# Mutational analysis of a nanobody designed against hypoxanthine phosphoribosyltransferase

The target is hypoxanthine phosphoribosyltransferase from a Leptospiraceae bacterium.

Target sequence: MNQPGILIESSYIQEKVSSLGKQITEDYRGKELLLIGVLKGSFIFLADLARKIKLEHKIDFLRAASYGNSTRSSEILDLNFLMKESIEGKHVLLVEDIVDTGKTLNKIYESLFSQKPASLKLSALLVKEKVHRFAYPIDYPGFFIEDHFVVGYGLDFAEKYRHLDYIGILDENENPHPS

Starting nanobody, numbered sequentially: QVQLQESGGGLVQAGGSLRLSCAASERKSILDTMGWFRQGPGKEREFAAAINLRSGRTYYADSVKGRFTISRDNDKNTVYLQMNSLKPDDTAVYYCAAALAASEKYISRPEWYDYWGQGTQVTVSS

Co-folded model of the target and the binder:
């Protein structure tokens, strides 16, 4: 079975996650923290990050039901929140695998903000800095990457590759080889 | 894993200038911030200057502001510390440091930095 080429090695991912966890620990000291992962891609990043945050915190998830079905980013997305607890008055850290275009993430952010948390911040493992149109701060960015099609560490192509412990590139039929 | 290599230290007369360099391994895509700390004889390591590698924003300790300039060369994965108007009090071992995560709040704290160079001696004679 062919493996994707390595963009970011597992060891660098773990070092970055550890550093982010340290930063979040200091920033949220004395605050009640709620992590919300965006299913499915963030599940590995959230799991690893949560174990590096040295504060008591709660974990919840949400799912953007039309995330893979919509081809029109200006249309209203059907967001399916699976959260058991109200976020009103809580310090919420939204956890995402990648900020690609940022359009779906804008809708998620706005929906959560409308529920009146005490604070709302974002951690994203990967940021396509030059191409994304996310309108709000990325408070805890991991890696800034070029416009590659990436898989691994929770990210998929047709539900494949999520299990890889590294971030890989799939560029065989979509992009020219980088020079 | 990231390796930092300082160069450019040496002996200089008061009022003189030196330029320190710090080359990072080809891992700049994982680094957020690079900077310089210094440790004088019998003193604790103190912050001198830092630069955010993506934005280019610079930070300076009050003791060096206006005299030192930090800069970056992204193509060479290198940061520089131009030190002008040097004083005997600037005598120290200068350490390059790098951090994986951004935090302006913690920029001056040595424990925030994940990687360190071996240091280069700067001696300013009167």
């Amino acid at each position: 079975m062919n493996q994707p080429g390595i963009l970011i090695e597992s060891s660098y991912i773990q070092e970055k996650v550890s550093s982010l966890g340290k930063q979040i620990t200091e920033d949220y000291r004395g605050k009640e923290l709620l992590l919300i992962g965006v299913l499915k891609g963030s599940f590995i990043f959230l799991a690893d990050l949560a174990r590096k945050i040295k504060l008591e915190h709660k974990i919840d998830f949400l799912r953007a039901a039309s995330y893979g079905n919509s081809t029109r980013s200006s249309e209203i997305l059907d967001l399916n929140f699976l959260m058991k607890e109200s976020i009103e008055g809580k310090h919420v850290l939204l956890v995402e695998d990648i900020v690609d275009t940022g359009k779906t993430l804008n809708k998620i952010y706005e929906s959560l903000f409308s529920q009146k948390p005490a604070s709302l911040k974002l951690s994203a493992l990967l940021v396509k800095e030059k191409v994304h149109r996310f309108a709000y701060p990325i408070d805890y960015p991991g890696f800034f990457i070029e416009d590659h099609f990436v898989v691994g560490y929770g990210l998929d192509f047709a539900e494949k590759y999520r299990h890889l412990d590294y971030i890989g590139i799939l560029d065989e039929n979509e992009n020219p080889h980088p020079s | 894993q990231v390796q930092l290599q300082e160069s450019g230290g040496g002996l200089v007369q008061a009022g003189g200038s030196l330029r320190l360099s710090c080359a990072a391994s080809e891992r700049k895509s994982i680094l957020d911030t690079m900077g310089w700390f210094r440790q004088g004889p019998g003193k604790e390591r103190e912050f001198a200057a830092a630069i955010n590698l993506r934005s280019g924003r610079t930070y300076y300790a009050d003791s060096v502001k206006g005299r030192f300039t930090i800069s970056r060369d992204n193509d060479k994965n290198t940061v520089y510390l131009q030190m002008n108007s040097l004083k005997p009090d600037d005598t120290a071992v200068y350490y390059c440091a790098a951090a994986l995560a951004a935090s302006e709040k913690y920029i001056s704290r040595p424990e925030w930095y994940d990687y360190w160079g071996q240091g280069t001696q700067v001696t300013v004679s009167s």

All structures and binding effects described here are predicted by computation, and none is measured in the laboratory.

## 1. R54→Y

R54→Y in CDR2 is predicted to bind worse than the starting design, which remains the current lead. R54 forms a salt bridge with target E129 and rests against target F144. Losing the charge pair may be costly in this background, but the variant cannot be placed reliably, so tyrosine's contacts are unknown.

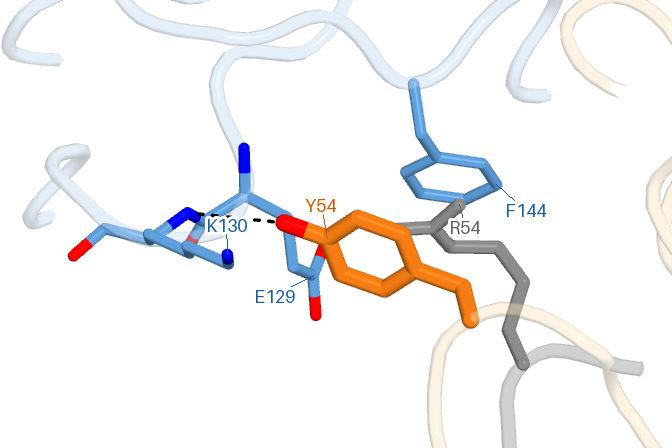
R54→Y near target E129, K130 and F144, with the old side chain gray, the new one orange and target residues blue. In every panel, a dashed line is a polar contact in that particular model; only those that persist from model to model count as bonds in the text.

## 2. S29→F

The predicted effect of S29→F in CDR1 is positive. Serine only grazes target F143, whereas phenylalanine packs against target I8. A large nonpolar ring probably suits these hydrophobic strand residues better than a small hydroxyl group does. F29 is carried forward.

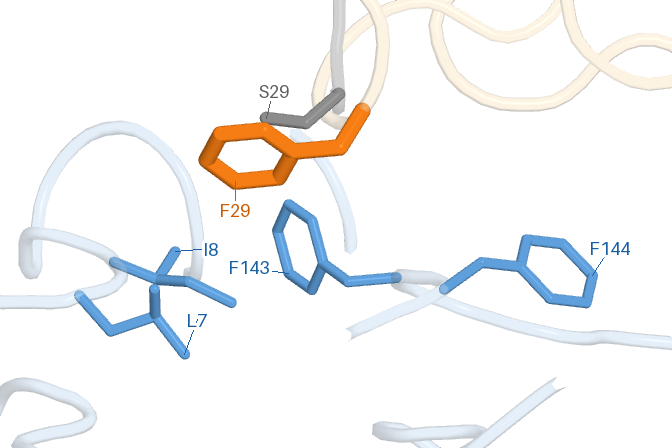
S29→F with target L7, I8, F143 and F144.

## 3. R54→Y and A102→S

Combining R54→Y with A102→S in CDR3 is predicted to diminish binding sharply. In the current lead, R54 holds its salt bridge to target E129, and A102 lightly touches target Q23. The variant has no dependable binding geometry, and the two mutations' contributions cannot be separated. Neither is kept.

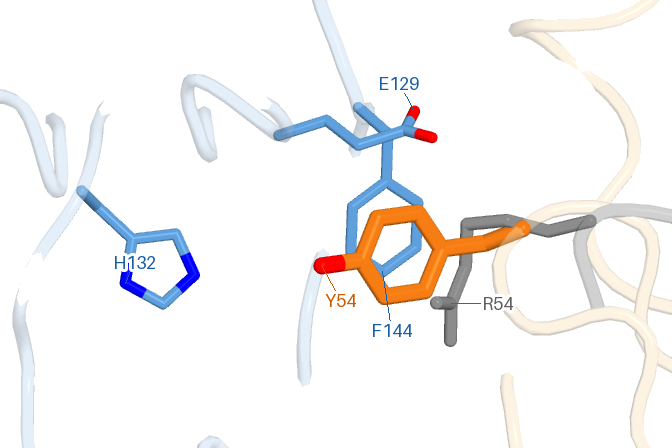
R54→Y with target E129, H132 and F144.

## 4. K28→L and R54→Y

The variant carrying K28→L in CDR1 and R54→Y outperforms the current lead in silico and replaces it. Y54 gives up the salt bridge but still packs against target F144 and hydrogen-bonds to the backbone of target G142. Neither K28 nor L28 contacts the target consistently. Given variants 1 and 3, the value of Y54 seems to depend on the surrounding sequence, although the contacts do not show how L28 might help.

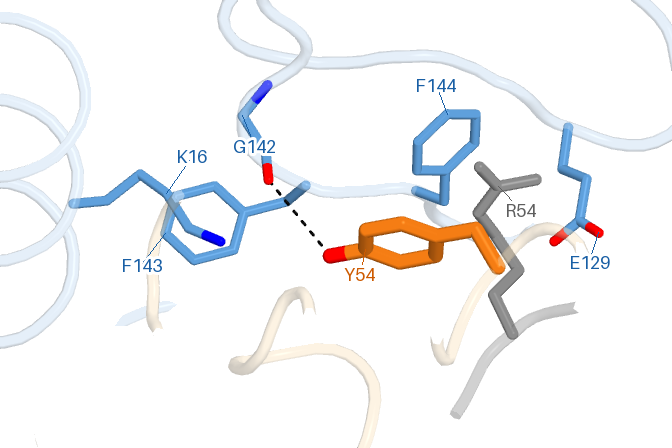
R54→Y with target E129, G142, F143 and F144.

## 5. Y54→L and Y106→I

Y54→L together with Y106→I in CDR3 is predicted to bind far worse and is discarded. In the current lead, Y106 lies against E26 and hydrogen-bonds to D27, both on a target helix, while Y54 bonds to target G142. Aliphatic side chains can supply neither hydrogen bond, a plausible cause that the variant's uncertain placement leaves unconfirmed.

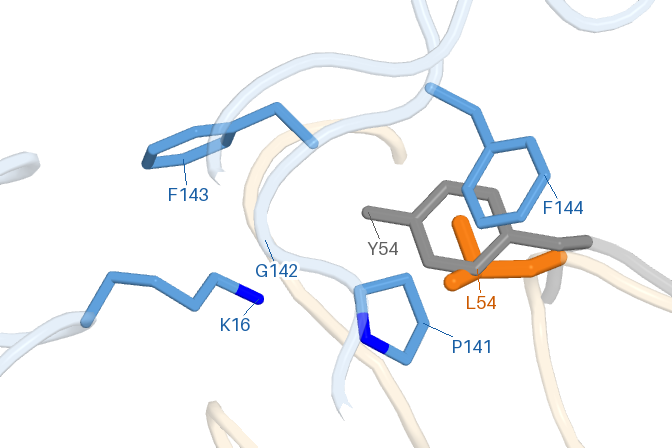
Y54→L with target G142, F143 and F144.

## 6. Y54→D and Y106→G

The predicted effect of Y54→D with Y106→G is strongly negative, so both tyrosines stay. No reliable complex emerges. Glycine removes the side chain that meets target E26 and D27, and aspartate could be repelled by target E129. Either or both may be responsible.

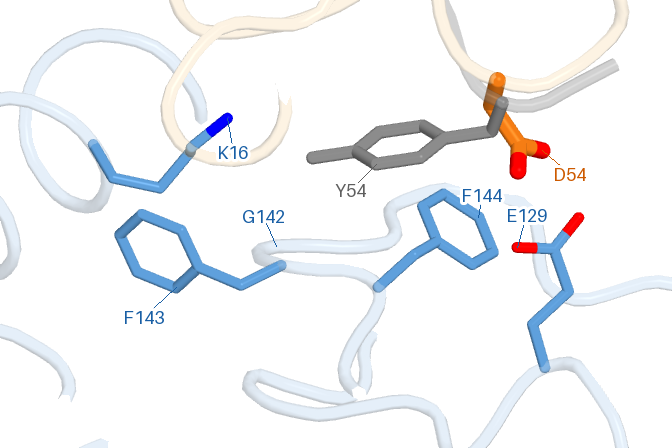
Y54→D with target E129, G142 and F144.

## 7. I30→Y and S103→D

With I30→Y in CDR1 and S103→D in CDR3, the design greatly underperforms in silico and is set aside. I30 packs against target Y12 and F143 and makes a backbone hydrogen bond to target K16. Y30 retains Y12 but trades the other partners for target I8 and the backbone of target L7. S103 only skims target Q23, whereas D103 brings a negative charge close to target D27. Both the rearranged packing and the repulsion may contribute.

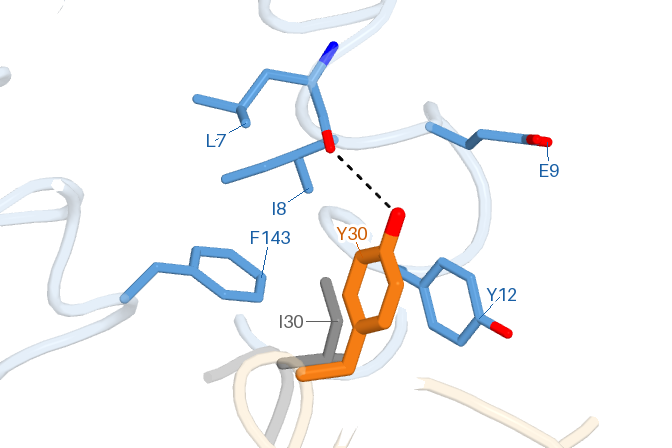
I30→Y with target L7, I8, Y12 and F143.

## 8. L31→R and Y106→D

L31→R in CDR1 plus Y106→D is predicted to diminish binding greatly, leaving the current lead unchanged. L31 has only marginal contact with target K16. The variant's position is unresolved, but each mutation could bring like charges together: R31 near target K16, and D106 near target E26 and D27.

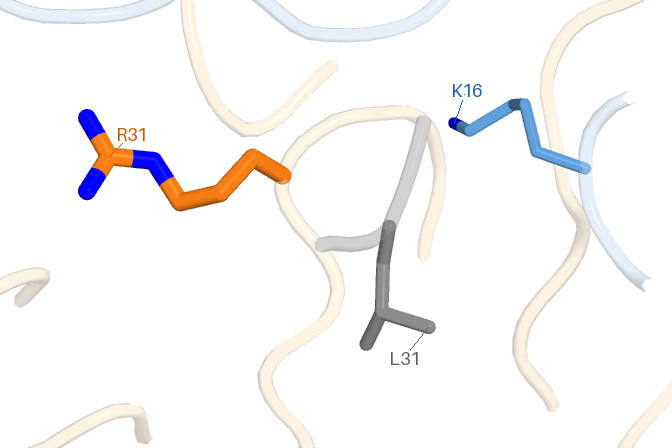
L31→R near target K16, with the variant superimposed on the current lead's pose.

## 9. R27→L and L100→I

Much worse binding is predicted for R27→L in CDR1 with L100→I in CDR3, and both are dropped. R27 hydrogen-bonds to the backbone of target L7. L100 packs along target helix residues E15 and K16, its backbone bonding to the latter. Leucine lacks arginine's hydrogen-bond donors, and β-branched isoleucine may fit the helix surface poorly, though there is no trustworthy model of the variant complex to check either idea.

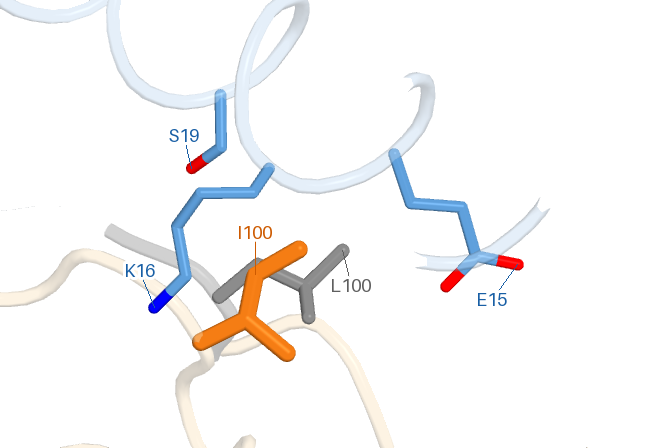
L100→I with target E15, K16 and S19.

## 10. E26→L and A101→S

The binder mutations E26→L in CDR1 and A101→S in CDR3 have a strongly negative predicted effect and are not retained. Binder position 26 packs against target Y12 both before and after. A101 sits against target S19 and L20, whereas S101 gains a hydrogen bond to S19 but loses L20. The polar bond may not compensate for the lost nonpolar contact, but removing the glutamate's charge could also matter.

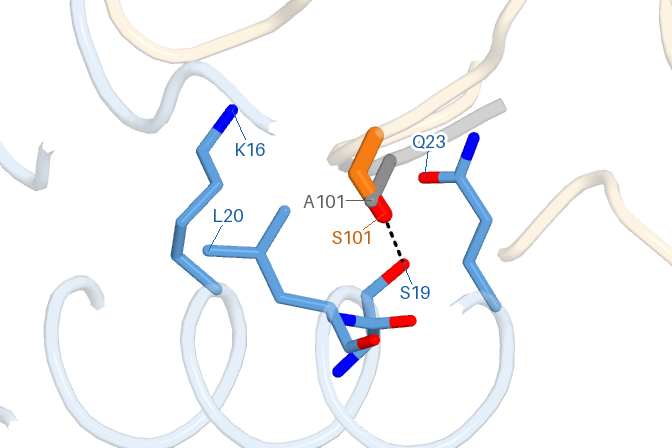
A101→S with target K16, S19, L20 and Q23.

## 11. A101→G and K105→F

The CDR3 pair A101→G and K105→F underperforms by a wide margin in silico, and the current lead stands. Glycine lacks the methyl group with which A101 can meet target S19 and L20, and phenylalanine cannot reproduce the salt bridge from K105 to target D27. These losses are plausible causes, although the variant's own contacts cannot be assigned.

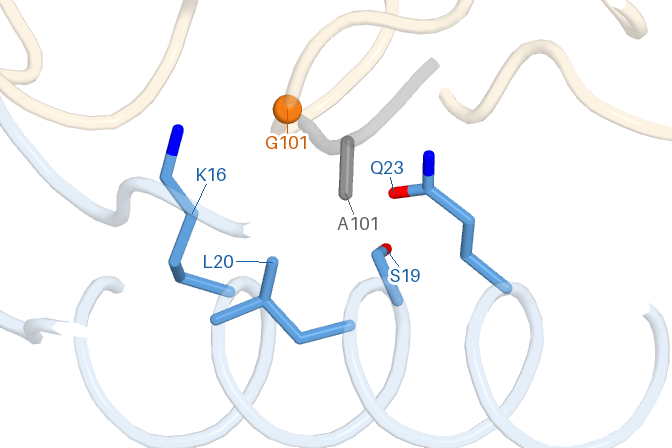
A101→G near target S19 and L20, with the variant superimposed on the current lead's pose.

## 12. Y106→Q

Y106→Q alone is predicted to bind worse, so tyrosine is kept. Glutamine only brushes target E26 and does not recover the hydrogen bond to target D27. Polarity alone appears insufficient here: the ring probably provides a packing surface and holds the hydroxyl in position.

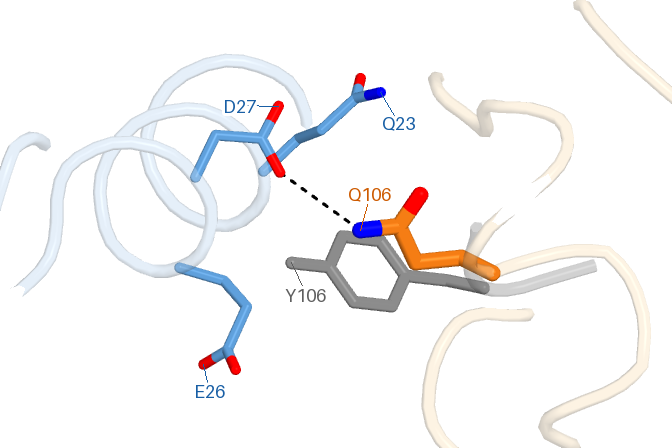
Y106→Q with target Q23, E26 and D27.

## 13. N52→R and A102→S

N52→R in CDR2 with A102→S is predicted to boost binding greatly, and this variant becomes the current lead. Where A102 scarcely reaches target Q23, S102 makes a backbone hydrogen bond to it. A101 also gains a backbone hydrogen bond to target S19, and Y106 adds packing against target D27, suggesting that CDR3 settles closer to the helix. Neither N52 nor R52 has a persistent target contact. Even so, serine cannot take sole credit, since it is not tested alone and also appears in variant 3.

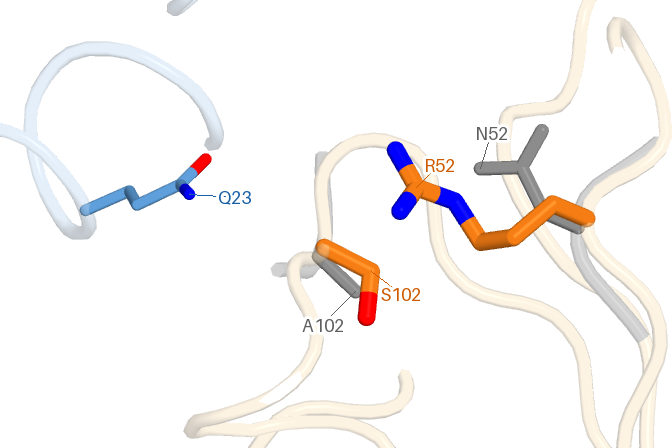
A102→S and N52→R, shown with target Q23.

## 14. F29→S

The reversion F29→S has a strongly negative predicted effect and is rejected. In the current lead, F29 covers a hydrophobic patch formed by target L7, I8, F143 and I145. S29 instead lies against target F144 and hydrogen-bonds to its backbone. Elsewhere, binder Q1 gains a hydrogen bond to target E15, while Y106 loses its packing against target D27. The added polar contacts apparently cannot replace burial of the ring, consistent with variant 2.

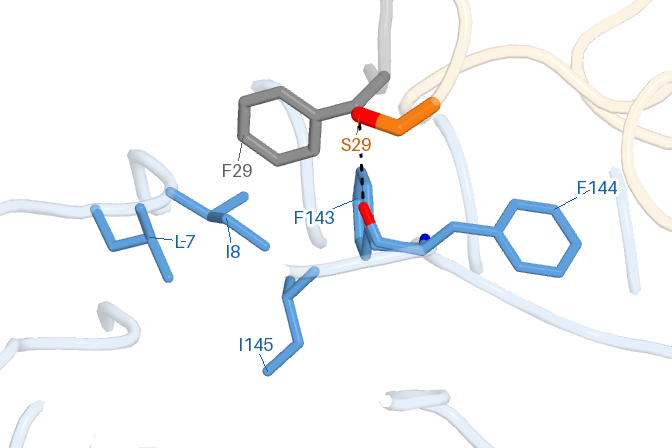
F29→S with target L7, I8, F143, F144 and I145.

## 15. Y54→V

Y54→V underperforms in silico and is not adopted. Like Y54 in the current lead, valine packs against target E129 and F144. However, F29 loses contact with target L7, and Y106 no longer packs against target D27. The smaller side chain may alter how the whole nanobody sits.

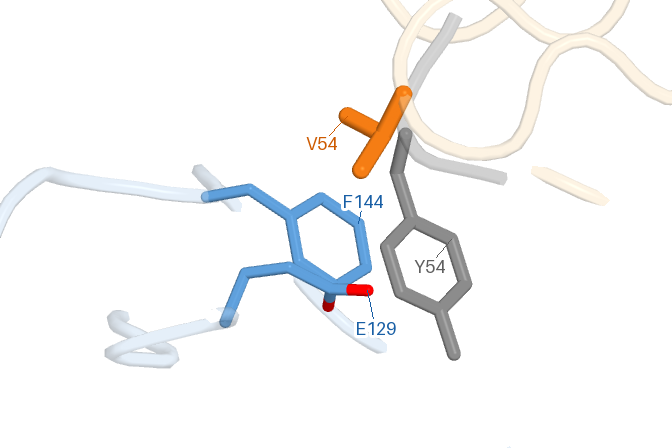
Y54→V with target E129 and F144.

## 16. Y54→I

Y54→I is predicted to bind far worse, and Y54 stays. Isoleucine also contacts target E129 and F144, and Y106 again loses its packing against target D27. A β-branched side chain may substitute poorly for the flat ring, but the contacts do not explain why the penalty is larger than with valine.

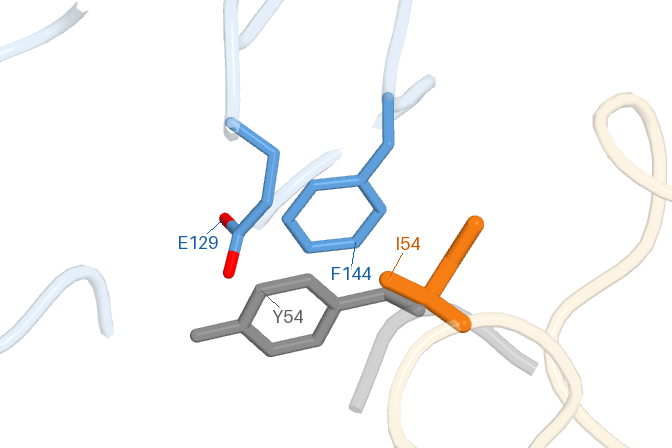
Y54→I with target E129 and F144.

## Final design and target preferences

The best design is variant 13, which carries K28→L, S29→F, N52→R, R54→Y and A102→S. It is predicted to bind far better than the starting nanobody, and its interface is modelled with confidence.

Final sequence: QVQLQESGGGLVQAGGSLRLSCAASERLFILDTMGWFRQGPGKEREFAAAIRLYSGRTYYADSVKGRFTISRDNDKNTVYLQMNSLKPDDTAVYYCAAALASSEKYISRPEWYDYWGQGTQVTVSS

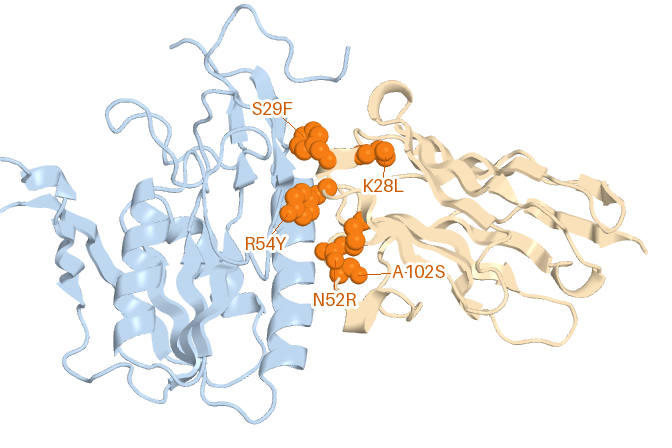
The final complex, with the target pale blue, the binder pale orange and side chains that differ from the start as orange spheres.

The predictions favor a binder that covers the target's hydrophobic strand residues with CDR1 and follows its helical surface with CDR3. Single mutations give the clearest support to aromatic side chains: phenylalanine at binder position 29 against target L7, I8, F143 and I145, and tyrosine at 106 against target Q23, E26 and D27. At binder position 54, beside target E129 and F144, tyrosine is favored over valine and isoleucine in the final background, although arginine is favored over tyrosine in the starting one.

Paired mutations more tentatively support keeping binder I30, L100 and A101 for nonpolar packing, and R27 and K105 for polar contacts. L28 is favored in combination with Y54, and R52 with S102. Binder E111, W112 and Y115 also engage the helical surface but are untested.

The predictions disfavor small or polar replacements for F29 as exemplified by serine, loss of the ring at 106 and, less certainly, acidic side chains near target E26, D27 or E129. An extra hydrogen bond does not appear to pay here when it comes at the expense of hydrophobic packing.